# Reading a minibinder interface on a DUF4240 protein

Target, a DUF4240 domain-containing protein from Actinomycetes (possibly a single domain of it): MIDDLGSPRARRRLLESIHPDSARMHHALLREVLKAEMDHRYARDDWEPAEDDDWDLFENAHLCGFLLHVIGDPADVPLLWETKHIDFDMACGFDIQFLLGAGAESTLAYLRGHGHDDIADDLSEYPELHDDLREWVAWRREYFYGSAR

Starting minibinder, 75 residues: MRKRRILEVPREKNTKEDLEEILEEYGDELSEEEREAIEDVLEDPELYRERNMKPIKRGDKYYLEIEVEDEDDSQ

The site was mostly helical and mixed aromatic side chains with acidic ones. On the stretch from target F88 to G93, binder K16 and P45 rested on target F88, binder N14 and T15 met target D89, and binder Y48 covered target C92 and G93. Binder E46 and R49 reached the area around target Y126 and E128. The binder's second strand lay against target W139 and Y143, while binder R11 formed a salt bridge with target E59.

The structures were computed rather than measured, so read every effect on binding as a prediction. Each round changed the best design so far, which I call the reference. Changes always refer to the binder, and target residues are labelled as such.

## The loop before helix 1

Round 1 tried E12P, and the predicted consequence was weaker binding. Binder E12 had only grazed target W55, whereas the proline packed against it, and the binder's pose shifted. Proline removes a charge and restricts the backbone, so the closer contact may have come at a cost elsewhere in this version of the binder. The starting design remained the reference.

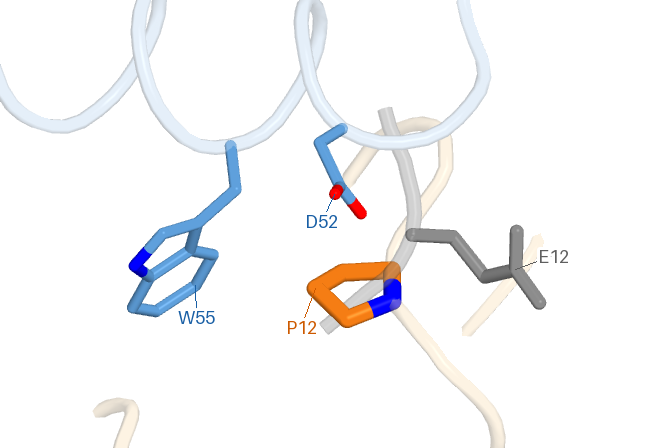
E12P beside target D52 and W55, with the old side chain in gray, the new one in orange and target residues in blue. Only one of the repeated predictions is pictured each time, with dashes for its possible hydrogen bonds; some don't hold up in repeat predictions, and the text doesn't count them.

In round 2, N14W was predicted to bind far worse than the reference. Binder N14 had sat against target D89, and with tryptophan there the binder could not be placed reliably. A plausible reading is that a small polar amide suited this acidic neighbour better than a large hydrophobic ring.

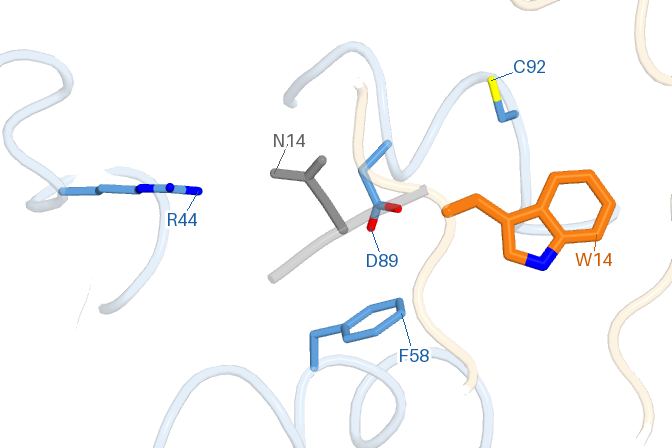
N14W laid onto the earlier pose, with target R44, F58, D89 and C92.

## The strands facing target W139 and Y143

Round 3 brought I56K/Y62W, which was modelled as making the binder far less potent at binding. Binder I56 in strand 2 and Y62 in strand 3 had both just brushed target Y143, and the variant had no dependable pose. Such light contacts do not explain so large a loss. Isoleucine favors strands, so its removal may have mattered, but the changes were not tested separately.

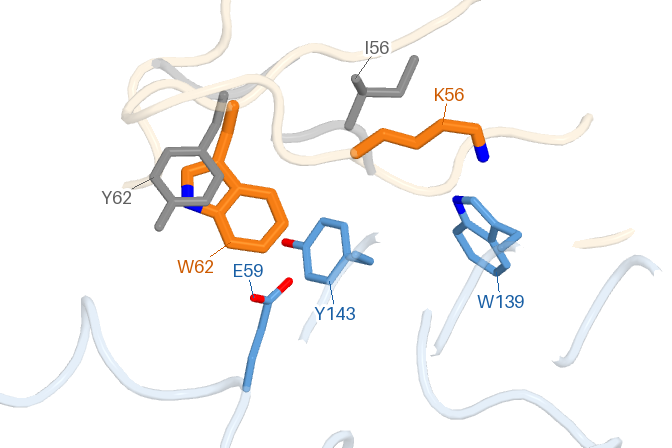
I56K/Y62W overlaid on the earlier pose, near target E59, W139 and Y143.

K13M/K57L, in round 4, appeared highly detrimental to predicted binding. Binder K13 in the loop had touched target A50, and binder K57 had leaned on target Y143 while lying near the like charge of target R12. Removing that repulsion might sound helpful, but replacing both lysines with hydrophobic residues left no convincing complex. Losing positive charge at an acidic site could have been the problem.

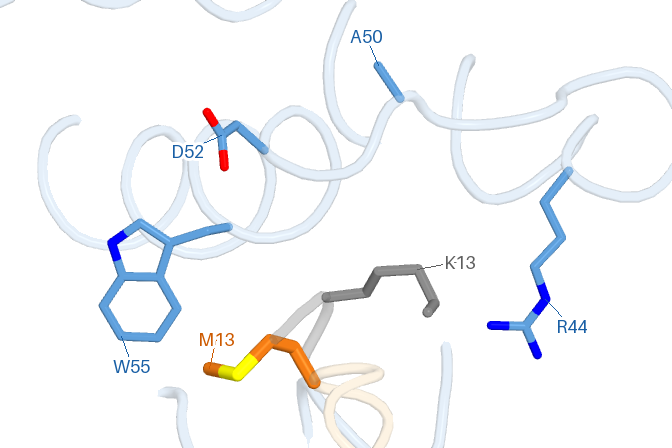
K13M with target R44, A50, D52 and W55.

Introducing R49N/K54L in round 5 sharply lowered the computed affinity. Binder R49, in helix 3, had packed against target Y126 and E128 and formed a salt bridge with the latter, while binder K54 had lain on target W139. Both replacements were shorter and uncharged, and no trustworthy pose emerged. Lost reach is a possible cause at either position.

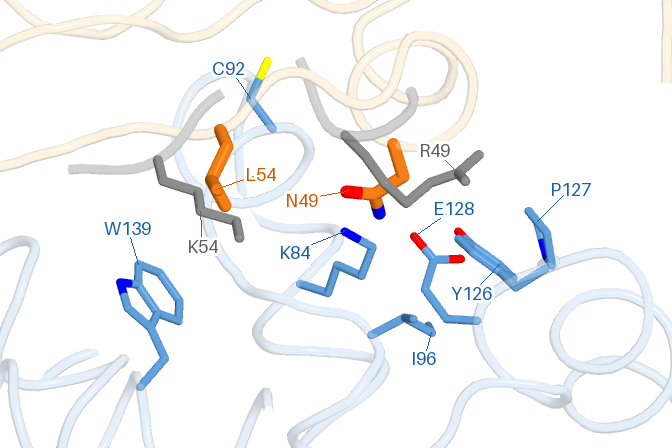
R49N/K54L among target residues including Y126, E128 and W139.

## The helices and the surface around target F88 and C92

Round 6's variant, L42F/Y48W, gave a large predicted affinity loss. Binder L42 in helix 2 had scarcely reached target F88, and binder Y48 had covered target C92 and G93. Glycine lets a ring lie close to the backbone, so the tyrosine may have had a fit that tryptophan could not copy. The variant's placement was uncertain, however, and L42F could also have been responsible.

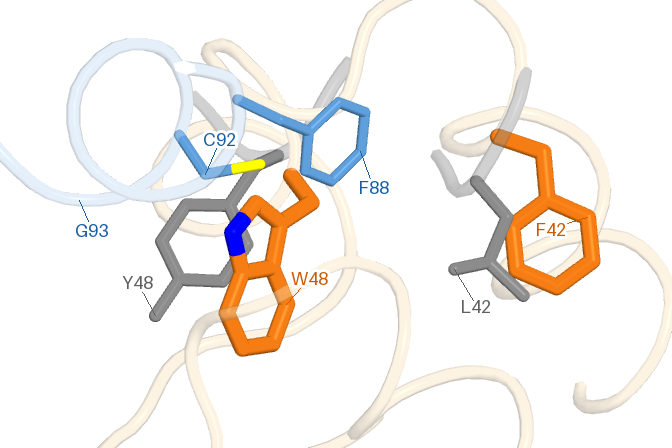
L42F/Y48W superimposed on the earlier pose, with target F88, C92 and G93.

Round 7 tested R49A/K57V, and the modelled result was greatly weakened binding. Alanine removed most of the side chain that had reached target Y126 and E128, and valine replaced the lysine on target Y143. The binder found no reliable position. Both positions had now been shortened in more than one losing pair, but neither had been changed alone.

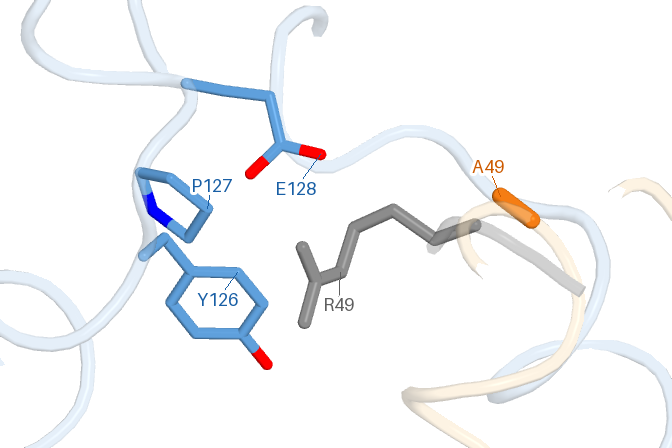
R49A near target Y126, P127 and E128.

Relative to the reference, K16M/P55A in round 8 was expected to bind far worse. Binder K16 in helix 1 had rested on target F88, and binder P55 had packed against both target W139 and Y143. Proline rings often sit well on aromatic faces, and alanine offers less surface for that. With no credible pose and a second change present, this explanation stayed a guess.

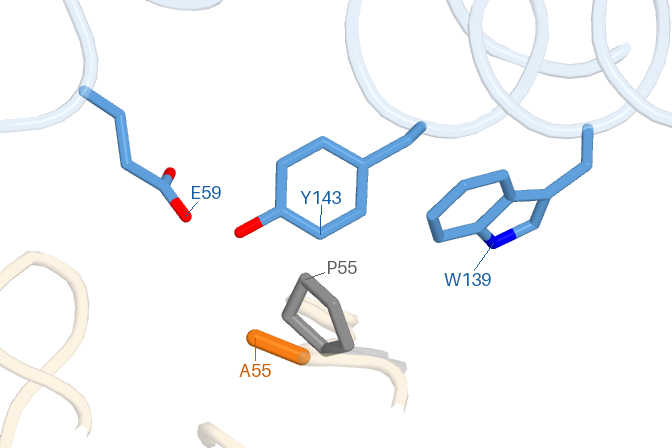
P55A placed on the earlier pose, beside target E59, W139 and Y143.

In round 9, E12W/P45F rendered the design a much weaker binder in the prediction. Binder E12 had been at the edge of target W55, while binder P45 had nestled against target F88 and A91. Adding aromatic rings opposite aromatic rings produced no well-defined complex. Perhaps there was too little room at one or both positions.

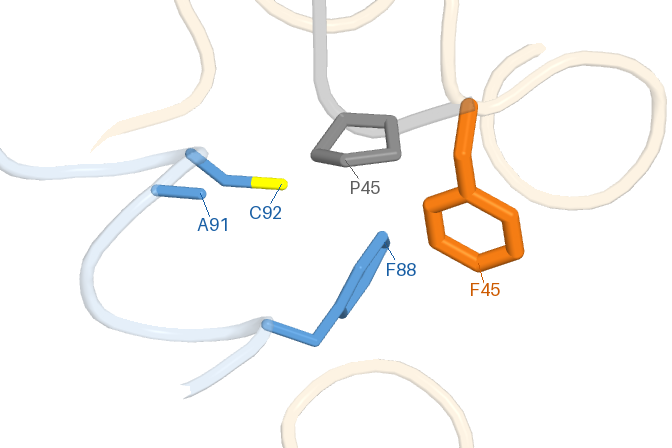
P45F with target F88, A91 and C92.

Round 10's K16R/Y48I looked strongly detrimental to computed binding. Arginine kept a long, positive side chain at the position facing target F88, whereas isoleucine replaced the flat ring over target C92 and G93 with a branched group. The pose was unresolved. On chemistry alone I would suspect Y48I, the less conservative change.

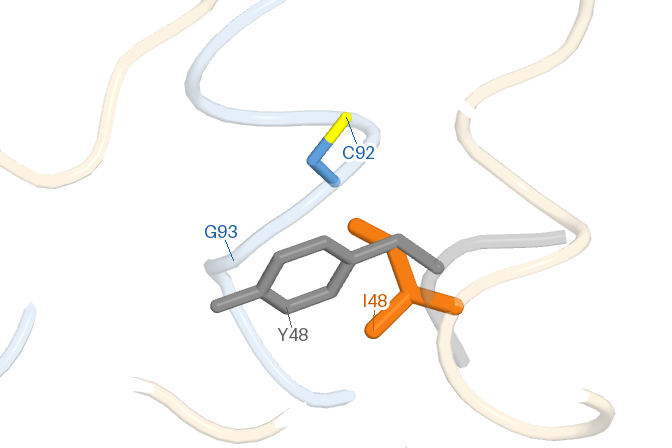
Y48I laid onto the earlier pose, over target C92 and G93.

Introducing R49Q in round 11 raised the predicted affinity. The arginine's salt bridge with target E128 and its contact with target Y126 disappeared. Glutamine packed against target D95 and E128 and hydrogen-bonded to the backbone of target I96 and to target Q97.

An amide can both donate and accept hydrogen bonds, which probably suited this polar patch. The asparagine and alanine tried earlier may have been too short to reach it, although each came with another change. R49Q was carried forward as the new reference.

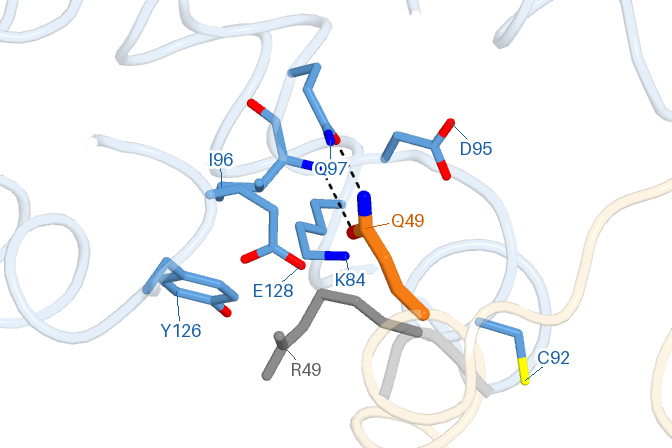
R49Q among target residues including D95, I96, Q97, Y126 and E128.

## Loop and strand contacts with acidic neighbours

The N14L variant of round 12 showed a large loss in predicted affinity. Binder N14 had been against target D89, and the leucine version could not be positioned with confidence. Leucine is close to asparagine in size but its side chain cannot hydrogen-bond. Together with N14W, this suggested that polarity mattered here.

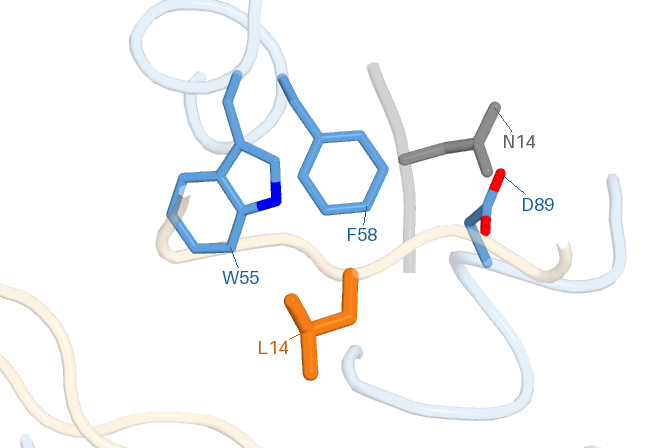
N14L overlaid on the earlier pose, with target W55, F58 and D89.

Round 13 tried K54R, and predicted binding was about preserved. Arginine kept the lysine's packing on target W139 and added a salt bridge with target E135. Exposed ion pairs often yield little because both partners give up contact with water, which may be why this one brought no clear benefit. The reference kept its lysine.

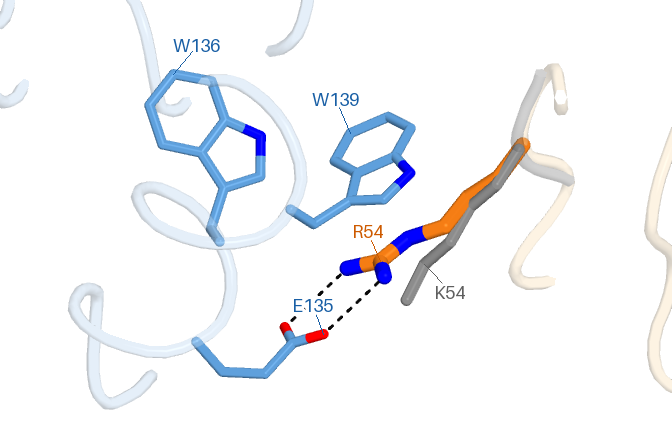
K54R beside target E135, W136 and W139.

In round 14, N14L/E50Q was computed to bind far worse than the reference. Binder E50 in helix 3 had made no consistent contact with the target, and the asparagine facing target D89 was again removed. No reliable pose resulted. N14L had been enough for a large loss on its own, and E50Q did not rescue it.

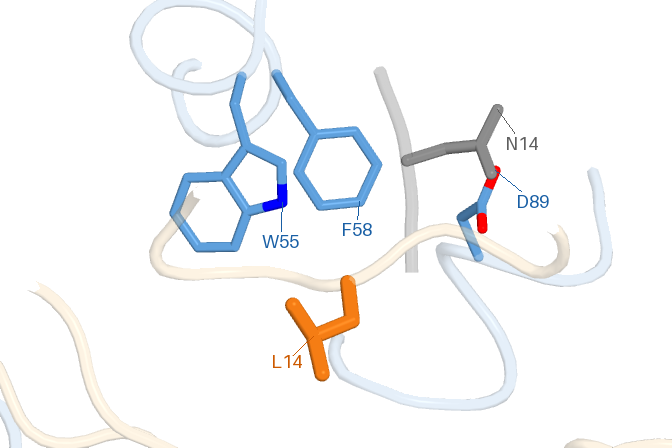
N14L from the paired variant, laid onto the earlier pose near target W55, F58 and D89.

## Helix 3 and the patch around target W55

Round 15 combined E46F/Y62R, which made the design a stronger binder in the model. Binder E46 had hydrogen-bonded to target Y126, whereas phenylalanine packed against target K84, H85 and A91. In the reference, binder Y62 had lain on target W55 and hydrogen-bonded to target D56. Arginine stayed on that tryptophan, formed a salt bridge with target E59 and hydrogen-bonded to target Y143.

Arginine plausibly suited this mix of rings and acids, while phenylalanine offered a nonpolar face to the target helix, but neither can take sole credit. Elsewhere, binder T15 gained packing on target F88 and a hydrogen bond to target D89. Binder N14 and K16 lost contacts with that aspartate, and binder Y48 left target G93. Both changes joined R49Q in the reference.

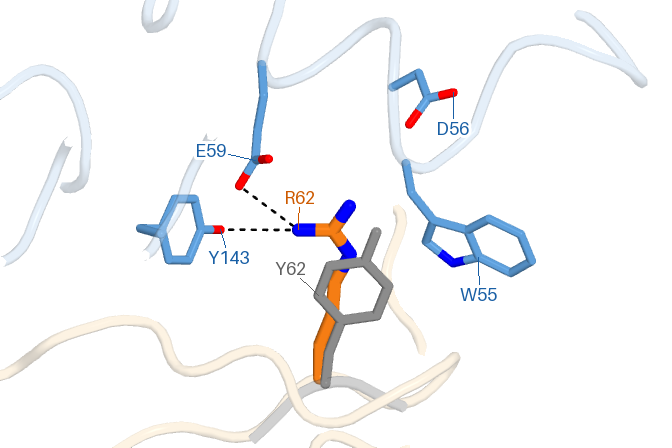
Y62R with target W55, D56, E59 and Y143.

K13P/F46T, in round 16, appeared detrimental to predicted binding. Binder K13 had only skimmed target P49 and F58, and proline packed against target W55 and F58. Threonine, however, gave up the phenylalanine's contacts with target K84, H85 and A91 for a faint touch on target Y126. That loss may have outweighed the new loop packing, and neither change was kept.

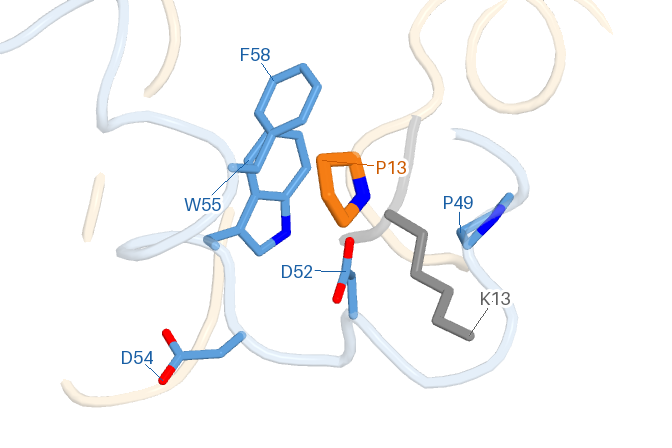
K13P near target P49, D52, D54, W55 and F58.

Introducing K13Y/L42W in round 17 greatly lowered the expected affinity. Both original residues had been marginal, binder K13 by target P49 and F58 and binder L42 by target F88. The variant had no dependable pose, so the contacts do not settle the cause. As in round 6, a light contact did not necessarily mean there was space for a ring.

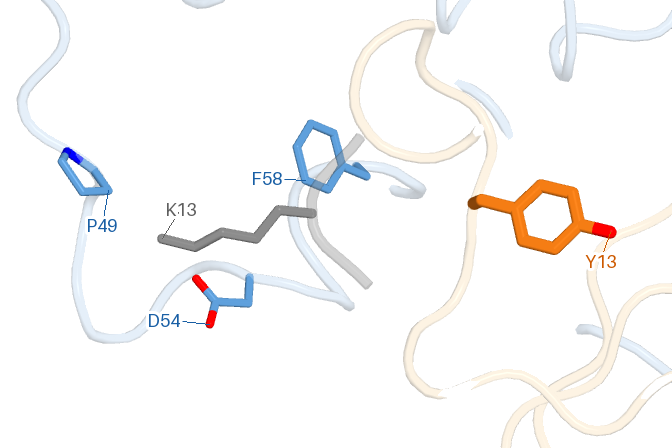
K13Y superimposed on the earlier pose, with target P49, D54 and F58.

## Where the loop meets helix 1

Round 18's variant, E12P/K16R, gave a predicted affinity gain. Proline packed against target W55, as the glutamate by now also did, and arginine took the lysine's place on target F88. The new contacts arose elsewhere: binder N14 hydrogen-bonded to the backbone of target W47, and binder R62 reached target F58.

Both changes were carried forward, even though E12P alone had lost in round 1. A stiffer loop may have helped only once the surrounding interface had changed, or K16R may have supplied the gain.

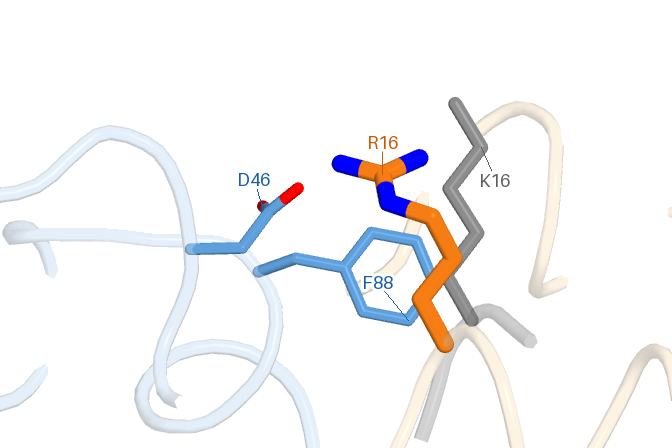
K16R beside target D46 and F88.

Round 19 tested R16L, with weakened binding as the predicted consequence. Leucine stayed on target F88, added packing on target D89 and C92, and made a backbone hydrogen bond to that aspartate. Binder N14 gained packing on target F58 and D89 but lost its hydrogen bond to target W47. Binder T15 picked up target G93 but lost a hydrogen bond and packing with target D89. The added packing apparently did not repay the lost polar contacts, and arginine stayed.

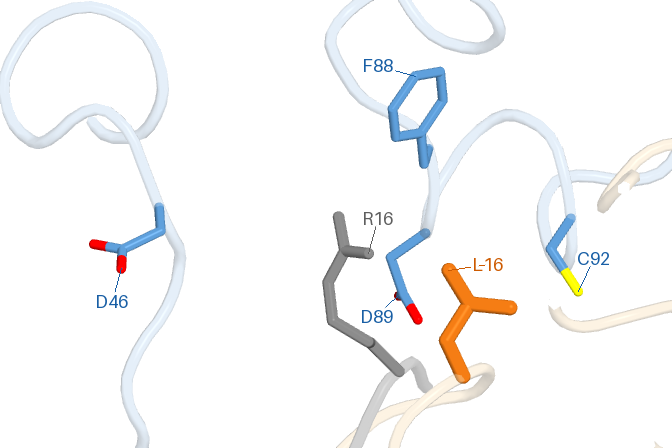
R16L with target D46, F88, D89 and C92.

## The whole interface

The best design came from round 18. It carried E12P/K16R/E46F/R49Q/Y62R, had a confidently modelled interface and was predicted to bind far better than the start.

Its sequence: MRKRRILEVPRPKNTREDLEEILEEYGDELSEEEREAIEDVLEDPFLYQERNMKPIKRGDKRYLEIEVEDEDDSQ

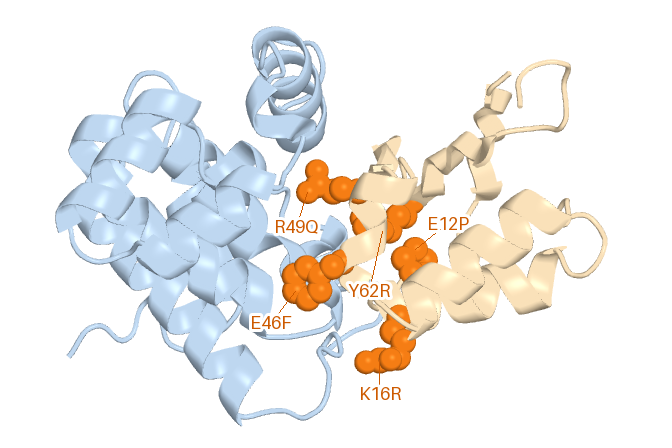
The final complex, with the target in pale blue, the binder in pale orange and side chains that differ from the start as orange spheres.

Along target K84 to C92, the predictions favored close packing from binder T15, R16, L19, P45, F46 and Y48, with the threonine also hydrogen-bonding to target D89. Arginine did better than leucine at binder position 16. Amides were preferred where the target offered backbone partners: binder N14 at target W47, and binder Q49 at target I96 and neighbouring Q97. R49Q was the only gain traced to a single change.

On the aromatic surfaces of target W55, W139 and Y143, the favored design used compact prolines at binder positions 12 and 55 and long, positive side chains at 54, 57 and 62. Binder K57 paired with target D56 and E59, and binder R62 with target E59, while either lysine or arginine served at position 54.

The predictions argued most directly against hydrophobic replacements for binder N14. With the caution due to paired changes, they also discouraged replacing binder P45, Y48, P55 or K57, shrinking binder F46, and putting large rings at binder positions 12, 13 or 42. Overall, they favored packing that left the neighbouring hydrogen bonds intact.